A phenylalanine on one of the target's helices offers its aromatic ring to the binder, with a proline and several leucines nearby and a strand at the start of the chain available for backbone pairing. The target is a PadR family transcriptional regulator from an unclassified member of the Bacteroidota, possibly one domain of the full protein. All structures and binding outcomes here are computed rather than measured.

Target sequence: MYITLNKHKNAQLIYFILKVLKEKYACAHEIKLKLESAHISYQGKDFFPVLSQLLLNKHLCYNWINKKGNPVKYYHLTRNGNSFMKSIAVN

Starting minibinder, 79 residues: DSTITIDIDVEENSTRYTVLIGGIKITLTVEKVGVGDYRLTIVIYDSNDRELSRIELRDLTEDAAQMIVIDILVKLANQ

The binder's first strand pairs with the target's backbone from Tyr2 to His8, while its helix lies across the target's Phe48, Leu55 and Leu56. Each candidate is compared with the reference, the best design so far, which is initially the starting minibinder. Swaps always refer to binder residues.

Carrying leucine in place of Ile8, the binder is predicted to interact far more weakly than the reference does. Ile8, in the first strand, forms backbone hydrogen bonds with the target's Thr4 and Asn6 and rests against its Leu5. The candidate has no reliable pose from which to read new contacts. Isoleucine's β-branched side chain favors strands, so leucine may support the pairing less well.

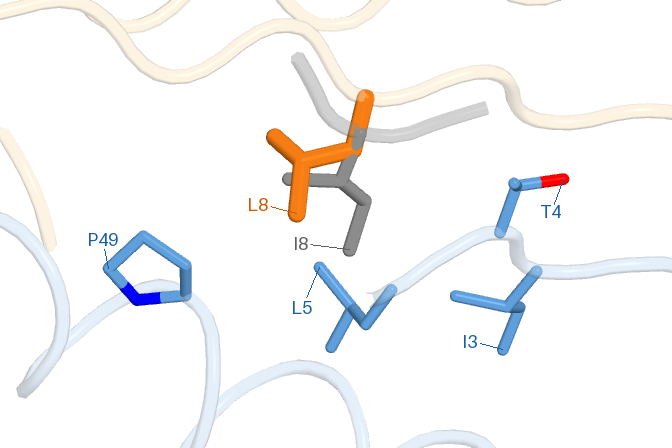
Leucine in place of Ile8 near the target's Thr4, Leu5 and Pro49, with the old side chain gray, the new one orange and target residues blue. Each close-up shows one of several predicted models, with close polar atoms joined by dashes; a bond that most other predictions lack is treated as absent in the text.

With threonine in place of Val10, the binder is expected to bind much more loosely. Val10, further along the strand, makes backbone hydrogen bonds to the target's Asn6 and His8 and packs against its Lys45 and Pro49. The candidate cannot be placed with confidence. Threonine has nearly valine's shape but trades a methyl for a hydroxyl, suggesting that this spot prefers a nonpolar group.

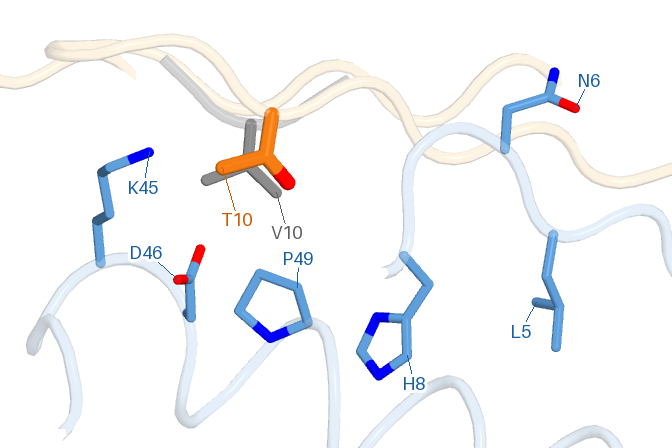
Threonine in place of Val10, with the target's Asn6, His8, Lys45 and Pro49.

The computed effect of glutamate in place of Ala77 is strongly negative for binding. Ala77, near the end of the helix, lies against the target's Met1, and no dependable pose emerges after the swap. A longer, charged side chain may fit poorly where a methyl group sufficed.

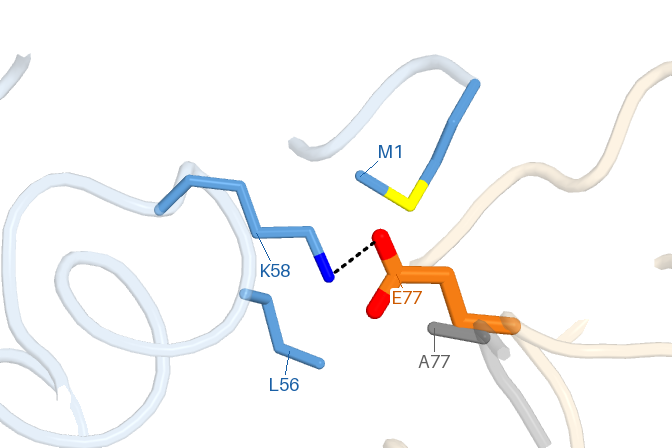
Glutamate in place of Ala77, with the target's Met1, Leu56 and Lys58.

Following the swap to arginine in place of Leu73, predicted binding is sharply reduced. Leu73 reaches from the helix to the target's Leu56, a plain hydrophobic contact. The candidate's pose is uncertain, but a charged group would probably lose contact with water here without finding a compensating partner.

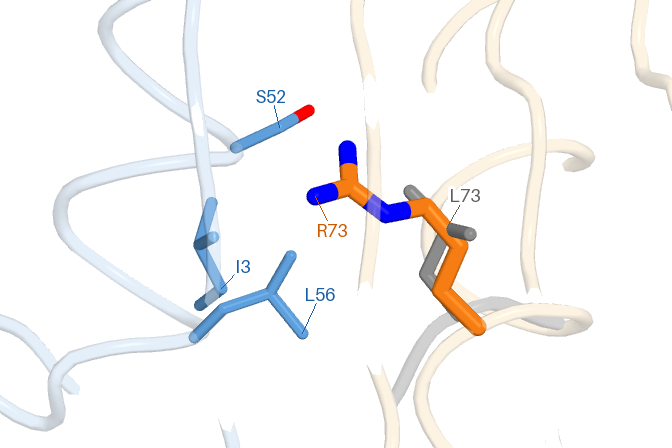
Arginine in place of Leu73, laid onto the reference pose beside the target's Ile3, Ser52 and Leu56.

With lysine in place of Glu12 and arginine in place of Tyr17, the modelled interaction is far weaker than that of the reference. Glu12, in a loop, forms a salt bridge with the target's Lys45, while Tyr17, in the second strand, only grazes its Phe48, Pro49 and Ser52. No trustworthy pose results. Charge repulsion from Lys45 is plausible, although either swap could be responsible.

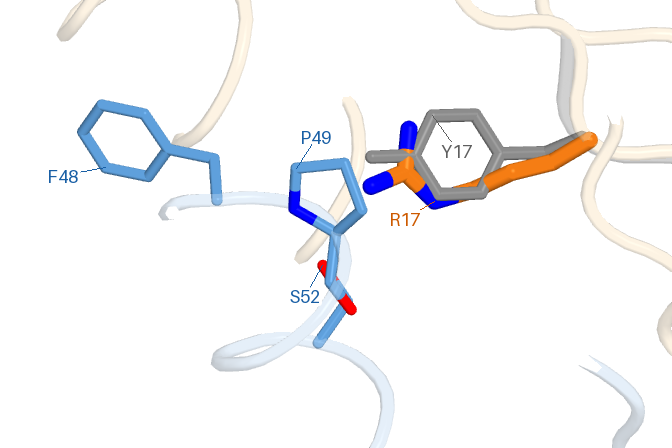
Arginine in place of Tyr17, laid onto the reference pose near the target's Phe48, Pro49 and Ser52.

Given phenylalanine in place of Thr5 and leucine in place of Ile6, the binder is predicted to hold on much less tightly. Thr5 merely brushes the target's Tyr2, whereas Ile6 pairs with the backbone of its Tyr2 and Thr4 and packs against its Leu56. Both swaps alter the pairing strand, but the candidate has no clear pose and their effects cannot be separated.

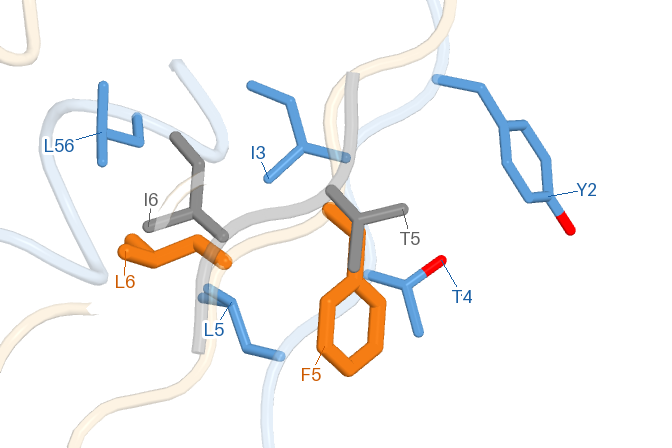
Phenylalanine in place of Thr5 and leucine in place of Ile6, with the target's Tyr2, Thr4 and Leu56.

Tyrosine in place of Val10, together with valine in place of Gln66, gives a computed outcome that is strongly negative for binding. The pair removes Val10's side chain from beside the target's Pro49 and Gln66's from against its Phe48, and leaves the pose unresolved. Tyrosine may crowd the strand site, while valine has a shorter reach than glutamine and suits helices poorly. Either could account for the loss.

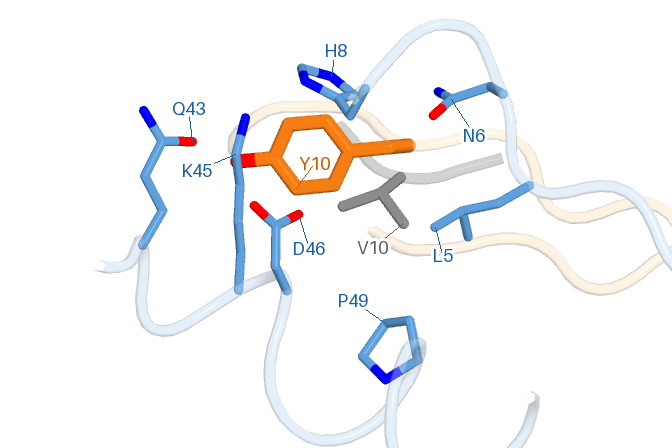
Tyrosine in place of Val10, laid onto the reference pose among the target's Asn6, His8, Lys45 and Pro49.

With phenylalanine in place of Ile6 and valine in place of Thr15, predicted binding is greatly enhanced. Ile6 packed against the target's Leu56, and Phe6 extends that contact to its Met1 and Ile3. In the second strand, Val15 meets the target's Pro49 as threonine did, but with a wholly nonpolar side chain. Elsewhere, the binder's Ile8 gains the target's Gln53 and Ile70 gains its Leu51 and Lys73, while Met67 leaves its Trp64. Fuller hydrophobic packing is a likely explanation, though neither swap can be credited alone. Both carry forward in the new reference.

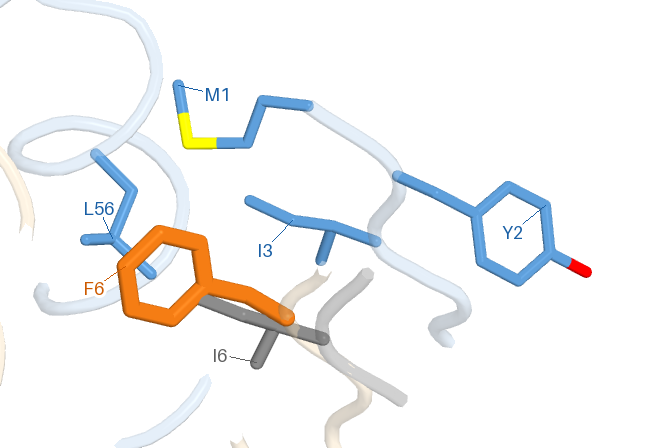
Phenylalanine in place of Ile6, with the target's Met1, Tyr2, Ile3 and Leu56.

Carrying aspartate in place of Glu12 and arginine in place of Tyr17, the binder has a far weaker predicted interaction than this reference. Aspartate keeps the charge that paired with the target's Lys45, though on a shorter arm, and arginine again replaces the ring near its Ser52. No reliable pose is found. Arg17 is common to both pairs involving these positions, which casts suspicion on it without clearing the swaps at position 12.

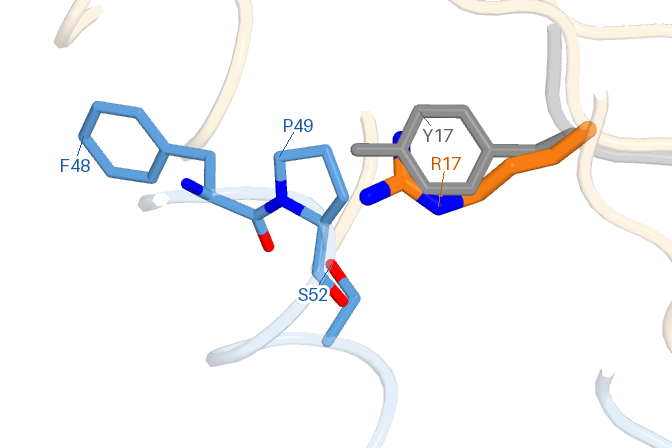
Arginine in place of Tyr17, overlaid on the reference pose with the target's Phe48, Pro49 and Ser52.

After the swap to tyrosine in place of Gln66, the binder is predicted to bind more tightly. Both side chains pack against the target's Phe48, but an aromatic ring presumably covers it better than an amide does. The binder's Tyr17 now rests on the target's Ser52 and hydrogen bonds to it, and Glu62 regains a salt bridge with its Lys32 that the starting design had. Asp63 loses touch with Phe48, and Ile70 with Leu51. This candidate becomes the reference.

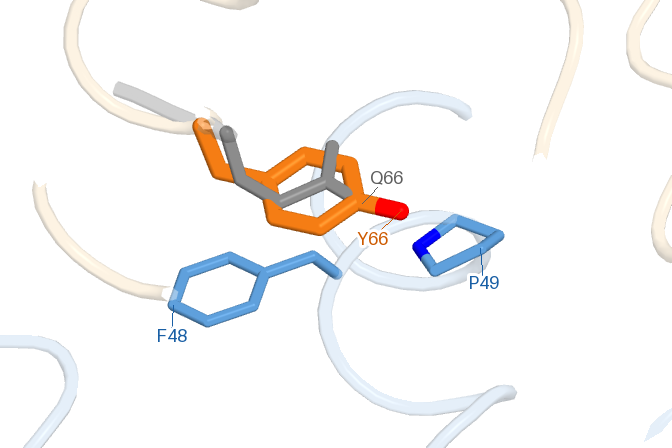
Tyrosine in place of Gln66, beside the target's Phe48 and Pro49.

Computed against the updated reference, arginine in place of Leu73 is strongly negative for binding. Leucine's contact with the target's Leu56 again gives way to an uncertain pose. The same result in two backgrounds strengthens the inference that this position needs a hydrophobic side chain.

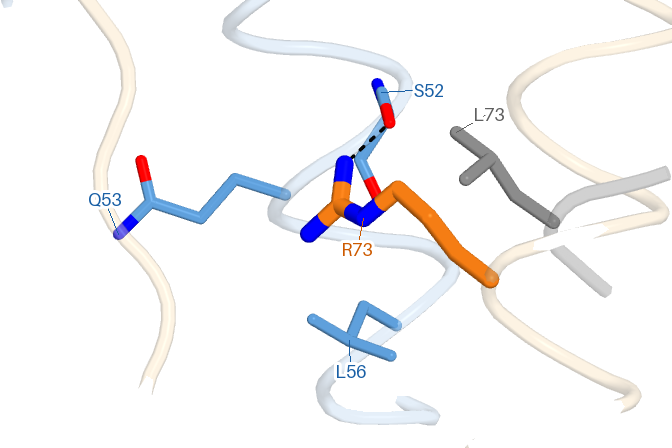
Arginine in place of Leu73, with the target's Ser52, Gln53 and Leu56.

With arginine in place of Glu62 and tyrosine in place of Asp71, expected binding falls steeply. Glu62 pairs with the target's Lys32 and packs against its Phe48, while Asp71 hydrogen bonds to its Tyr62. The candidate has no dependable pose. It strips acidic groups from a helix that faces target lysines and puts a positive charge near Lys32, so electrostatics may contribute, though the swaps remain entangled.

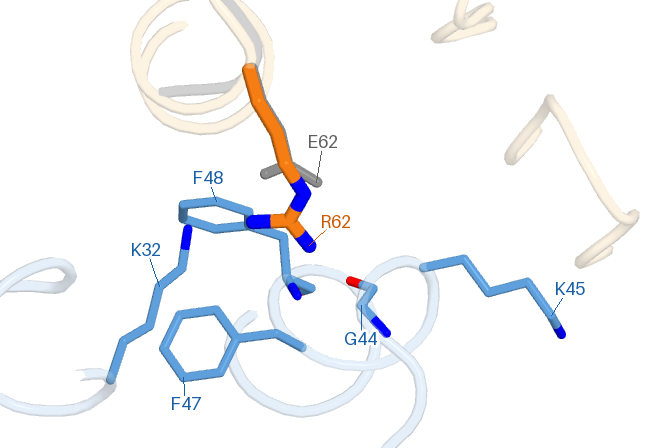
Arginine in place of Glu62, laid onto the reference pose near the target's Lys32, Lys45 and Phe48.

Bearing glutamate in place of Asp71 and phenylalanine in place of Ala77, the binder is modelled to interact far more weakly than the reference. Glu71 keeps the hydrogen bond to the target's Tyr62, and Phe77 packs against its Leu56, which alanine hardly reached. The binder's Glu12 also picks up a salt bridge with the target's Lys45. However, Phe6, Ile8 and Ile70 lose their packing on the target's Ile3, Leu5 and Tyr62, respectively. The larger side chains may shift the binder, trading established contacts for new ones.

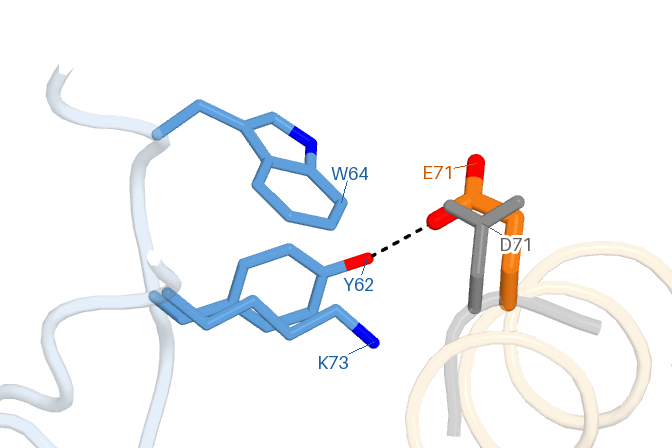
Glutamate in place of Asp71, with the target's Tyr62, Trp64 and Lys73.

With serine in place of Gln79, the binder is expected to bind about as before. This terminal residue only skims the target's Met1, and serine makes no lasting contact, so there is apparently little to gain or lose. The reference keeps glutamine.

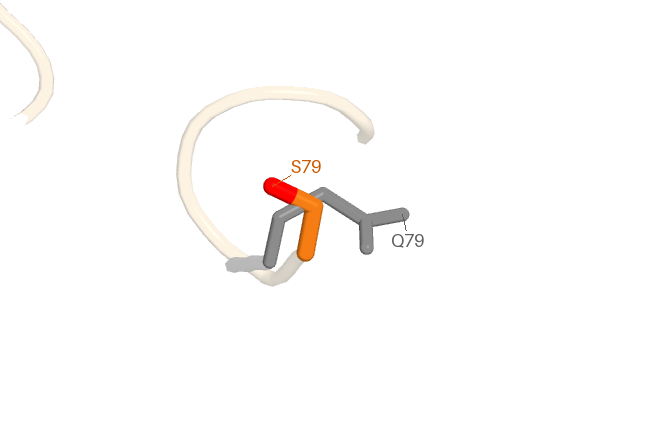
Serine in place of Gln79, with no target residue close enough to be drawn.

The computed outcome of isoleucine in place of Thr5 and arginine in place of Asp71 is negative for binding. Thr5 packs against the target's Thr4 in the reference, whereas Ile5 only brushes its Tyr2. Arg71 loses the hydrogen bond to the target's Tyr62 and sits loosely near its Lys73, a like charge. The binder's Ile70 comes away from both of those residues, and Asp63 loses a salt bridge with the target's Lys32. The helix seems less well seated, but either swap may contribute.

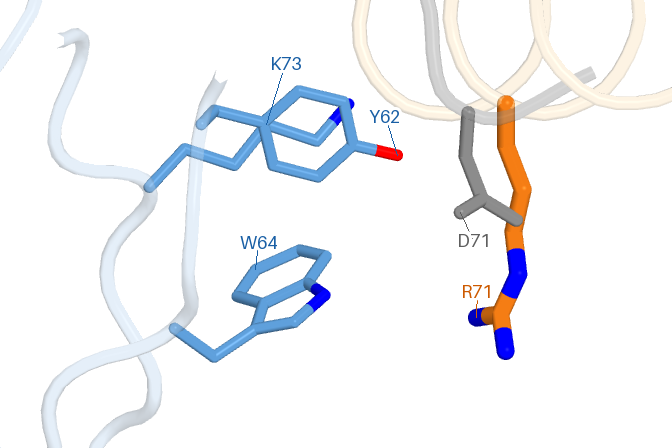
Arginine in place of Asp71, with the target's Tyr62, Trp64 and Lys73.

Following the swaps to glutamate in place of both Asp7 and Asp63, predicted binding is essentially unaltered. Asp7 packs against and hydrogen bonds to the target's Asn6, while Glu7 scarcely reaches its Thr4. Asp63 forms a salt bridge with the target's Lys32, while Glu63 only grazes its Ala28 and Phe48. These losses do not explain the flat result, unless such polar contacts add little in competition with water. The reference is unchanged.

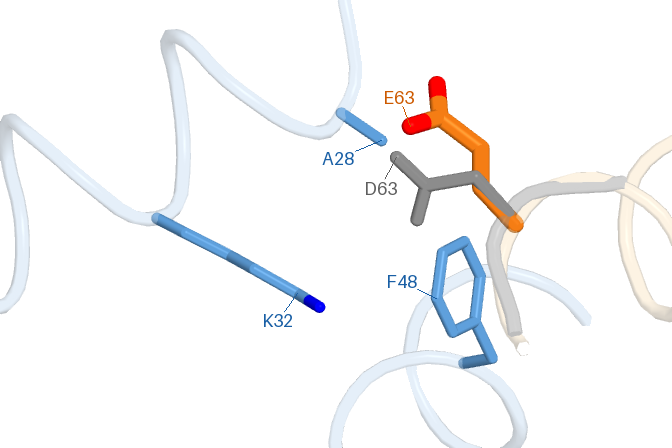
Glutamate in place of Asp63, with the target's Ala28, Lys32 and Phe48.

Carrying glutamate in place of Met67, the binder forms a predicted interaction stronger than that of the reference. In the current reference, this helical methionine lies against the target's Trp64 and makes a backbone hydrogen bond with its Lys73. Glu67 instead packs along Lys73 and hydrogen bonds to the target's Tyr75, and the binder's Asp63 returns to Phe48. A carboxylate plausibly suits a spot bordered by a tyrosine hydroxyl and a positive charge. The swap is kept.

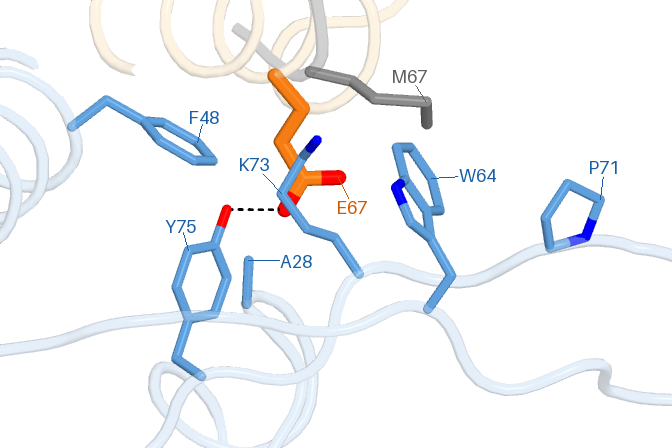
Glutamate in place of Met67, with the target's Trp64, Lys73 and Tyr75.

This candidate is the best overall. It combines Phe6, Val15, Tyr66 and Glu67, has a confidently modelled interface, and is predicted to bind far better than the starting design.

Final sequence: DSTITFDIDVEENSVRYTVLIGGIKITLTVEKVGVGDYRLTIVIYDSNDRELSRIELRDLTEDAAYEIVIDILVKLANQ

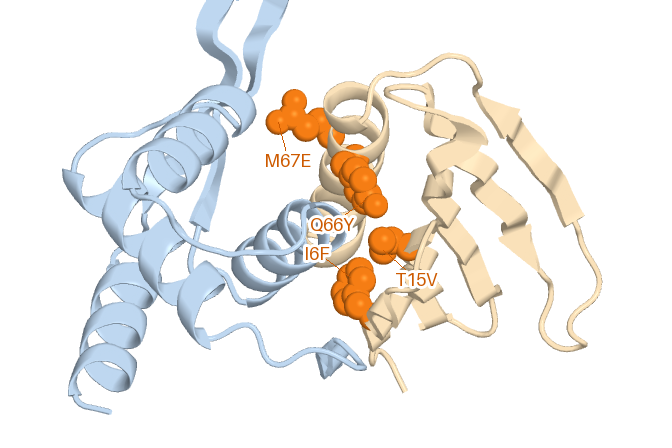
The final complex, with the target pale blue, the binder pale orange and the side chains that differ from the start shown as orange spheres.

For this target, the predictions favor a binder strand that pairs with the target's Tyr2, Thr4 and Asn6 and carries well-fitted nonpolar side chains. Ile8 against the target's Leu5 and Val10 against its Pro49 are sensitive even to close substitutes. Phe6, spanning the target's Met1, Ile3 and Leu56, is favored together with Val15 on Pro49. The binder's Tyr17, hydrogen bonded to the target's Ser52, also appears worth keeping.

Along the binder's helix, the predictions favor an aromatic ring at position 66 against the target's Phe48, with Ile70 on its Leu55 and Tyr62 and Leu73 on its Leu56. Acidic side chains border this packing: Glu62 and Asp63 meet the target's Lys32, Glu67 its Tyr75, and Asp71 its Tyr62. The clearest things to avoid are leucine at position 8, threonine at 10, arginine at 73 and glutamate at 77. Paired swaps suggest, less firmly, avoiding extra bulk at 10 or 77 and positive charges at 12, 17, 62 or 71.